# Substitutions in a minibinder against a ferredoxin subunit

The target is the non-heme iron oxygenase ferredoxin subunit from Alphaproteobacteria.

Target sequence: MAQIEGAFQRVARADELAEGAQRLIEVAGQRLLLCRSEGQVFAVQNRCTHDHEQLAGGVVRKCTIVCPYHGARFSLKTGAPFGPPAFEPLDTFPVREIDGHIEVGTAPTGR

Starting binder sequence: GFESREEIERALAELLGRFPGLSPESRRYYREWAESSAFGLLEDLEDAPPAERARVRRELERVRRNFAREVERVYAEEQRR

A model of the two together, with the target as the first chain:
Amino acid sequence: MAQIEGAFQRVARADELAEGAQRLIEVAGQRLLLCRSEGQVFAVQNRCTHDHEQLAGGVVRKCTIVCPYHGARFSLKTGAPFGPPAFEPLDTFPVREIDGHIEVGTAPTGR
Amino acid sequence: GFESREEIERALAELLGRFPGLSPESRRYYREWAESSAFGLLEDLEDAPPAERARVRRELERVRRNFAREVERVYAEEQRR
């Protein structure tokens, strides 16, 4: 049985993304936000599900991101919102660190 | 700007007081929004290293302004009924 892993795209060196930092990336035509929090790297859609504004520039800490426009808070681990004003989760994307680089899957996790 | 929970609560009460026709449900929704966003950003501000505090403060102020615009927009829509 062949299990086809989703395609991964190399997007950054691991040492370029410090704790609490974020970086806009493009993966298969999709604008994603790459974030490091508590040592882990996450990739989520850059578009807030409340108002469709960009999440880039929002506060990243404790594995959450806060939309800078209306303060919607989301888990970077699951995409789940923490309450109003957002009710829908962000798409999250698989991330792996290989040979000192960060790679991101082209398809959303479990969607 | 928002520097304490009490300041946020006062600002919210003042804002909602400008719109006495808002339903109890809408008032509850906006209080819950303040809890999930503004108080969370205040905690982020308290935890931020000194070099980051100005940025977090600017984000809290931006969220406050956009929150106020949203309340005004919803109130106007409710009045069209």
């Amino acid at each position: 049985m062949a299990q086809i892993e989703g395609a991964f795209q190399r997007v950054a060196r691991a040492d370029e993304l410090a704790e609490g930092a974020q970086r806009l990336i493009e993966v298969a035509g999709q604008r994603l936000l790459l974030c490091r929090s508590e040592g882990q790297v996450f990739a989520v859609q850059n578009r807030c599900t409340h108002d469709h504004e960009q999440l880039a520039g929002g506060v990243v800490r404790k594995c959450t991101i806060v939309c800078p426009y209306h303060g919607a808070r989301f888990s970077l681990k699951t995409g789940a919102p923490f309450g109003p004003p957002a009710f829908e989760p962000l798409d999250t994307f698989p991330v792996r660190e290989i040979d000192g680089h960060i790679e991101v899957g082209t398809a959303p996790t479990g969607r | 700007g928002f520097e304490s929970r009490e300041e946020i609560e006062r600002a919210l009460a003042e804002l909602l007081g400008r719109f006495p026709g808002l339903s109890p449900e809408s008032r509850r929704y906006y209080r819950e929004w303040a809890e999930s966003s503004a108080f969370g950003l205040l905690e982020d501000l308290e935890d931020a290293p000194p070099a980051e505090r100005a940025r977090v403060r600017r984000e809290l102020e931006r969220v406050r302004r956009n929150f106020a615009r949203e309340v005004e927009r919803v109130y106007a829509e409710e009045q069209r009924r």

Every structure and binding effect described here is a computational prediction, not a measurement.

## Step 1: glutamate 32 to alanine

Changing the binder's glutamate 32 to alanine leaves predicted binding about the same. Either side chain rests against target Pro84 from helix 2, so the carboxylate appears dispensable. The starting design remains the baseline, the design to beat.

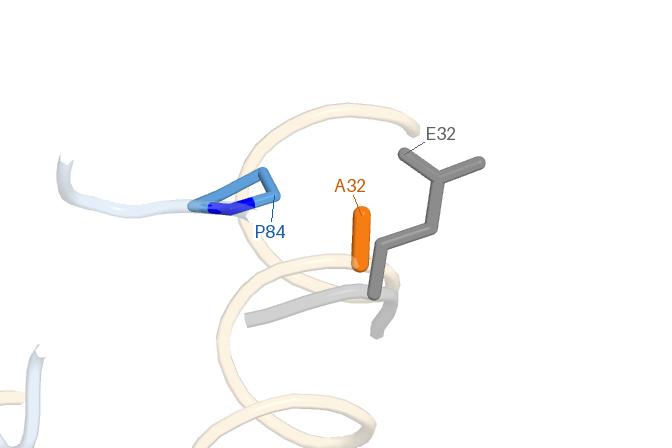
Glutamate 32 to alanine beside target Pro84, with the old side chain gray, the new one orange and the target blue. Dashes in these pictures mark polar contacts in a single prediction; the description keeps to bonds found in a majority of the models.

## Step 2: tryptophan 33 to methionine, glutamate 59 to histidine

Tryptophan 33 to methionine with glutamate 59 to histidine comes out about level in the prediction, and neither is kept. On helix 2, Met33 still meets target His70, Pro84 and Pro85, but loses His50 and the hydrogen bond to the His70 backbone. On helix 3, His59 reaches target Val66 and bonds to the backbone of Cys67 instead of Val59. The substitutions may be individually neutral, or they may cancel.

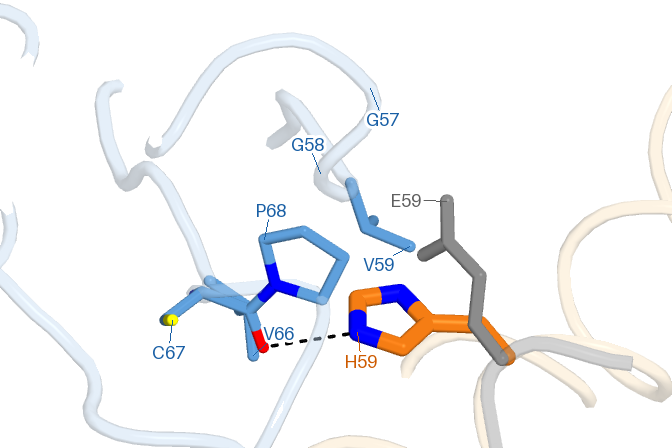
Glutamate 59 to histidine near target Val59, Val66, Cys67 and Pro68.

## Step 3: glutamate 32 to alanine, serine 36 to threonine

Combining glutamate 32 to alanine with serine 36 to threonine gives a better predicted binder. Thr36, on helix 2, preserves serine's contact with target Gly83 and its hydrogen bond to the Pro84 backbone. It also reaches target Phe82, while its own backbone bonds to Arg73. Since Ala32 alone changes little, threonine's extra methyl group plausibly helps by filling space along this target loop. Both substitutions enter the baseline.

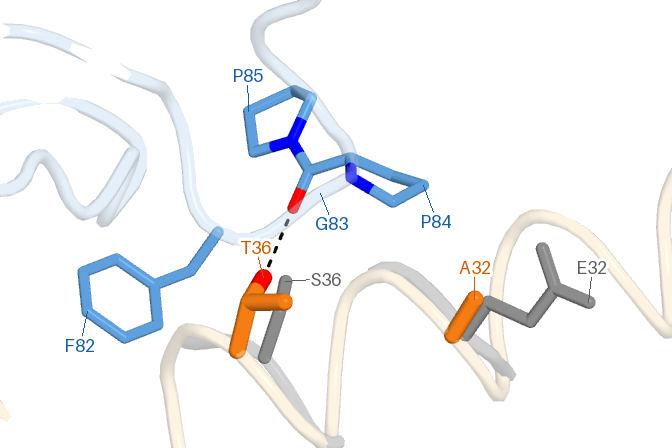
Serine 36 to threonine and glutamate 32 to alanine along target Phe82 to Pro85.

## Step 4: tryptophan 33 to methionine

On its own, tryptophan 33 to methionine underperforms in silico. Methionine touches target His70, Pro84 and Pro85, but lacks the indole NH that donates a hydrogen bond to the His70 backbone. A flat aromatic ring probably also suits the prolines better than a flexible chain does. The baseline keeps Trp33.

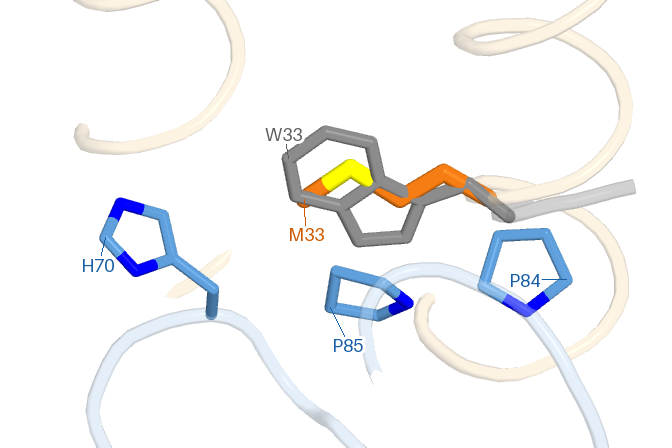
Tryptophan 33 to methionine with target His70, Pro84 and Pro85.

## Step 5: tryptophan 33 to arginine

Tryptophan 33 to arginine is expected to make a far weaker binder and is dropped. The variant cannot be placed reliably on the target, so there are no new contacts to interpret. Arginine can donate hydrogen bonds, but its charge may be costly against the target's nonpolar prolines.

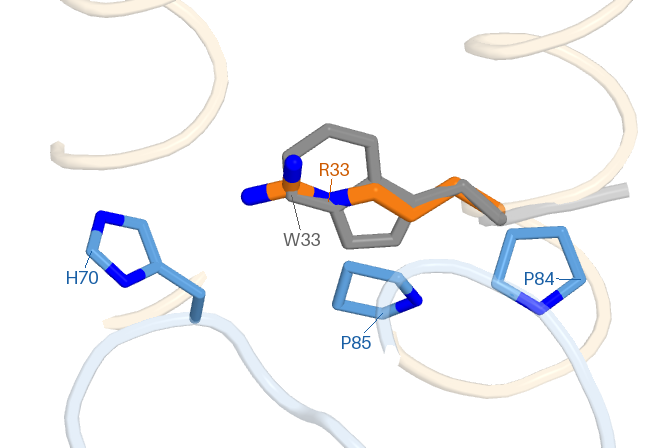
Tryptophan 33 to arginine near target His70, Pro84 and Pro85.

## Step 6: tryptophan 33 to asparagine, valine 63 to threonine

With tryptophan 33 to asparagine and valine 63 to threonine, the design comes out far behind in the prediction. Its bound arrangement is also uncertain. In the baseline, Trp33 and helix 3's Val63 both touch target His70, so polar replacements may strip away useful nonpolar cover. Their effects cannot be separated here, and neither is kept.

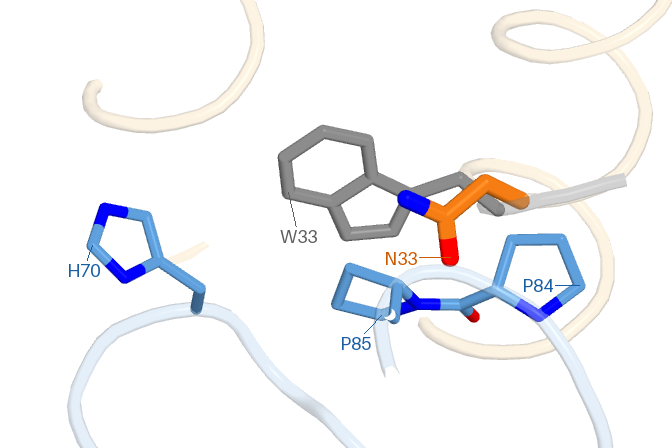
Tryptophan 33 to asparagine, laid onto the earlier design's pose, with target His70, Pro84 and Pro85.

## Step 7: glutamate 59 to histidine

Glutamate 59 to histidine outperforms the baseline in silico and is carried forward. Glutamate touches target Val59 and Pro68 and bonds to the Val59 backbone, whereas histidine lies against Gly58 and Pro68. A largely neutral ring may suit this uncharged patch better than a carboxylate. In hindsight, this gain probably offsets the cost of Met33 in step 2.

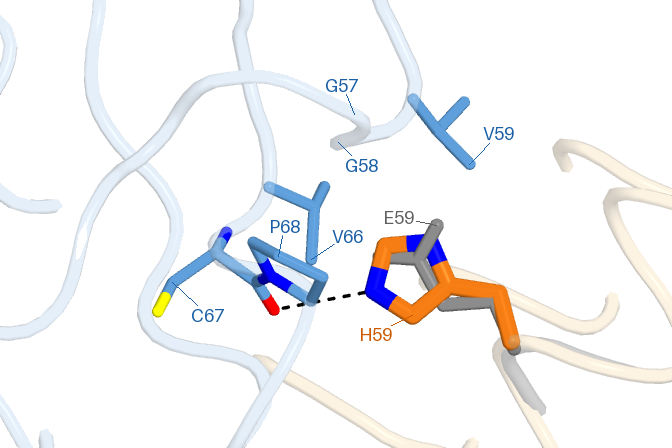
Glutamate 59 to histidine beside target Gly58, Val59 and Pro68.

## Step 8: tryptophan 33 to methionine, valine 56 to isoleucine

The modelled interface deteriorates when tryptophan 33 to methionine accompanies valine 56 to isoleucine. Met33 again forfeits the bond to target His70. Ile56, on helix 3, only grazes target Val59, and binder Arg55 loses its bond to the target's Gly57 backbone. Methionine alone could explain the decline, and the baseline stands.

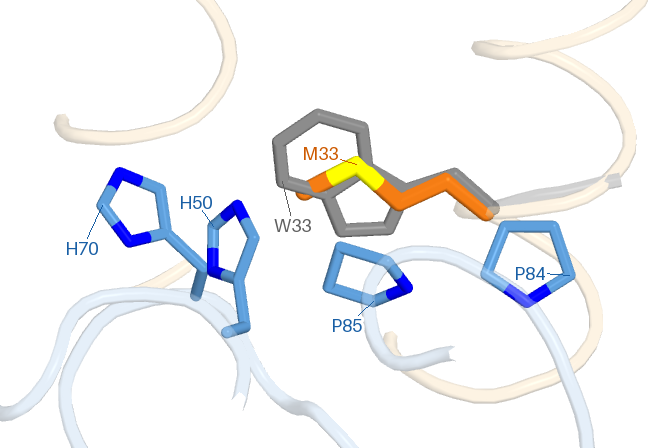
Tryptophan 33 to methionine among target His50, His70, Pro84 and Pro85.

## Step 9: tryptophan 33 to methionine, alanine 54 to proline

Pairing tryptophan 33 to methionine with alanine 54 to proline yields a poorer predicted binder, so both are discarded. Binder position 54 makes no lasting target contact in either form. Proline could disturb helix 3, but the missing bond from residue 33 to target His70 may be explanation enough.

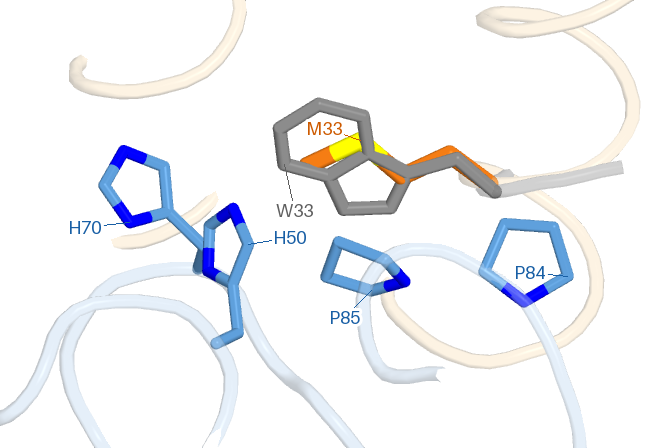
Tryptophan 33 to methionine facing target His50, His70, Pro84 and Pro85.

## Step 10: aspartate 44 to tryptophan, valine 56 to tyrosine

Aspartate 44 to tryptophan plus valine 56 to tyrosine underperforms by a wide margin in silico. Asp44, on helix 2, forms salt bridges with target Arg61 and Arg73. Trp44 gives these up while reaching target Thr64 and Val66, and Tyr56 extends to target Arg61. The added surface seemingly cannot repay the lost charge pairing, though crowding may contribute too. Neither substitution is kept.

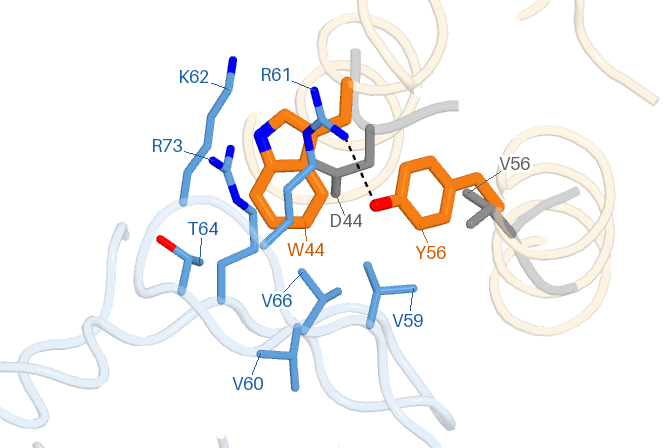
Aspartate 44 to tryptophan and valine 56 to tyrosine near target Val59, Arg61, Val66 and Arg73.

## Step 11: alanine 32 to leucine, aspartate 44 to serine

After alanine 32 to leucine and aspartate 44 to serine, the design is expected to bind far more weakly and is set aside. Leu32 touches target Pro84 as alanine does, but Ser44 merely brushes target Val59 and Arg61 and forms no salt bridge. Large and small replacements both accompany steep declines, which points to Asp44's charge, although neither is tested alone.

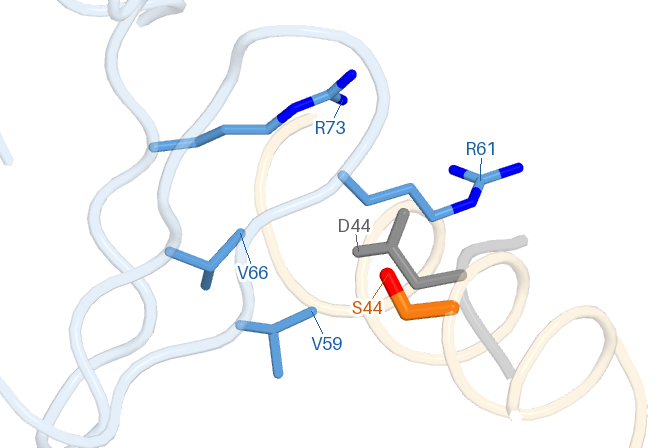
Aspartate 44 to serine with target Val59, Arg61, Val66 and Arg73.

## Step 12: arginine 57 to methionine, phenylalanine 67 to histidine

Arginine 57 to methionine with phenylalanine 67 to histidine comes out ahead in the prediction, and both join the baseline. Neither helix 3 position consistently touches the target, before or after. Elsewhere, binder Arg55 gains a bond to the target's Gly58 backbone, while binder Thr36 and Gly40 lose their backbone bonds to target Arg73. These mixed shifts do not explain the gain.

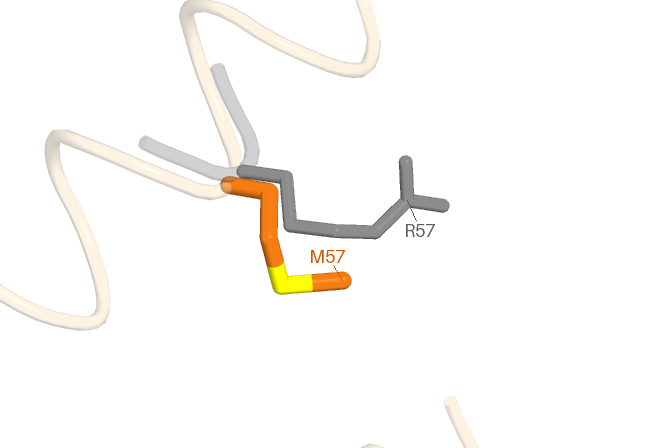
Arginine 57 to methionine, with no target residue close enough to draw.

## Step 13: asparagine 66 to aspartate

The modelled interface deteriorates sharply with asparagine 66 to aspartate. Both residues touch target His70 from helix 3, but only asparagine bonds to the target's Tyr69 backbone. The likely reason is that an amide can donate to a backbone carbonyl, whereas a similarly sized carboxylate repels it. Asn66 stays.

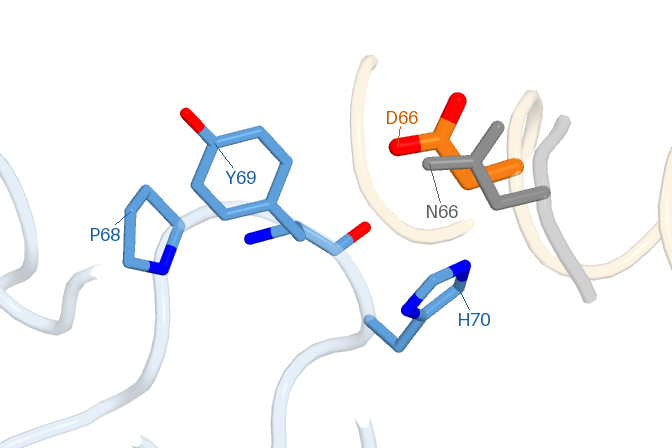
Asparagine 66 to aspartate beside target Pro68, Tyr69 and His70.

## Step 14: tryptophan 33 to methionine

On this baseline, tryptophan 33 to methionine gives a poorer predicted binder. Met33 holds on to target Pro84 and Pro85 but loses His50 and His70. Binder His67 takes up a bond to the target's His70 backbone, apparently without making up for the indole, so Trp33 remains.

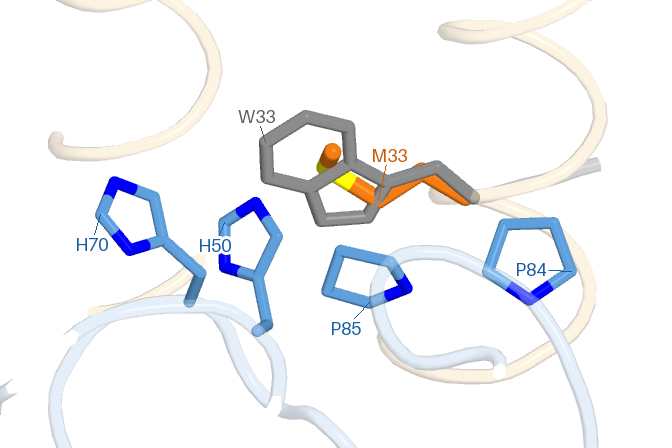
Tryptophan 33 to methionine near target His50, His70, Pro84 and Pro85.

## Step 15: arginine 55 to tyrosine, valine 63 to threonine

Arginine 55 to tyrosine together with valine 63 to threonine roughly matches the baseline in silico and is not adopted. Tyr55 maintains the bonds to the backbone of target Gly57 and Gly58 and leans against Gly58 and Val59. Thr63 sits more loosely than valine against target His70 and Gly71. Its tolerance here suggests that Asn33 is the larger problem in step 6.

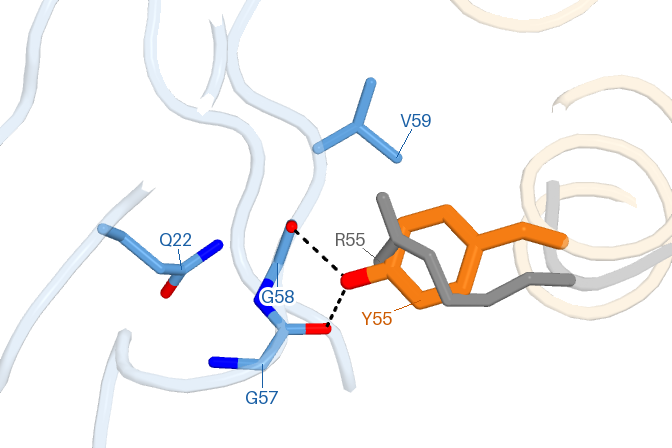
Arginine 55 to tyrosine with target Gln22, Gly57, Gly58 and Val59.

## Step 16: glutamate 3 to proline, glutamate 72 to arginine

Glutamate 3 to proline and glutamate 72 to arginine are together expected to make a stronger binder, which becomes the baseline. Neither position 3, in a loop, nor position 72, on helix 3, has a persistent target contact. Binder Val56 regains contact with target Val59, but the contacts offer no clear cause. An effect on the binder's own fold or charge is possible.

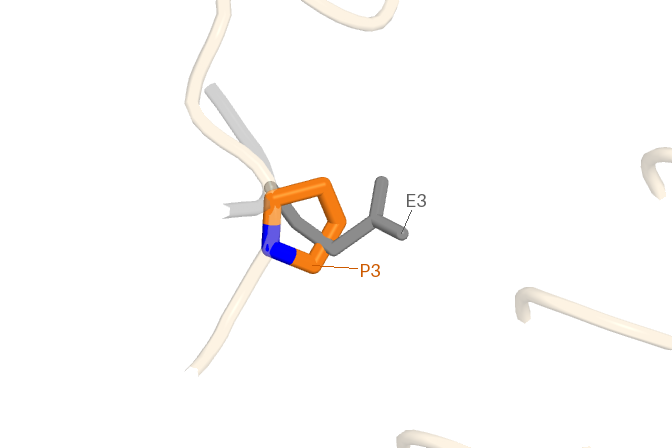
Glutamate 3 to proline, with no target residue near enough to show.

## Step 17: tryptophan 33 to methionine

Against the updated baseline, tryptophan 33 to methionine comes out far behind in the prediction and is rejected. Residue 33 loses target His50 and His70, including the backbone bond, and binder Thr36 slips away from target Arg73 and Phe82. The indole may therefore help seat the neighbouring turn of helix 2.

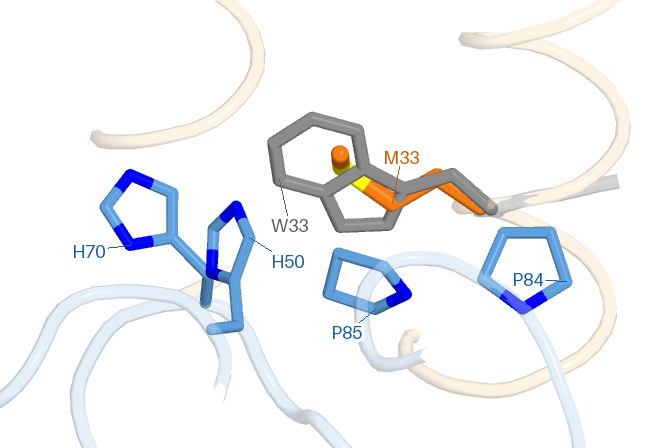
Tryptophan 33 to methionine alongside target His50, His70, Pro84 and Pro85.

## The resulting design

The best design is that of step 16, a far better predicted binder than the start, with a confidently modelled interface. It carries Pro3, Ala32, Thr36, Met57, His59, His67 and Arg72.

Final binder sequence: GFPSREEIERALAELLGRFPGLSPESRRYYRAWAETSAFGLLEDLEDAPPAERARVMRHLERVRRNHAREVRRVYAEEQRR

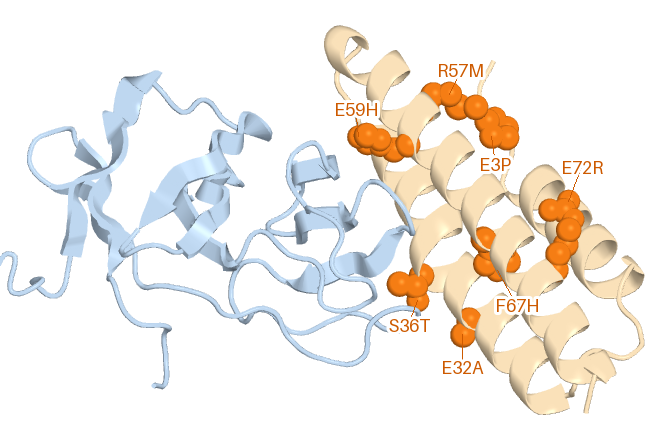
The whole final complex, with the target pale blue, the binder pale orange and side chains that differ from the start as orange spheres.

## What this target wants from a binder

On helix 2, the predictions favor tryptophan at 33, which spans target His50, His70, Pro84 and Pro85 and bonds to the His70 backbone. Paired substitutions also support threonine at 36, against the target's Phe82 to Pro84 loop, and aspartate at 44, near target Arg61 and Arg73.

On helix 3, they favor histidine at 59 beside target Pro68, and asparagine at 66 as a donor to the target's Tyr69 backbone. Either arginine or tyrosine at 55 can bond to the backbone of target Gly57 and Gly58. Met57 with His67, and Pro3 with Arg72, help as pairs for reasons the contacts leave open.

The predictions argue against methionine, arginine or asparagine at 33, against a carboxylate at 66, and probably against removing the negative charge at 44, even in exchange for more contact surface.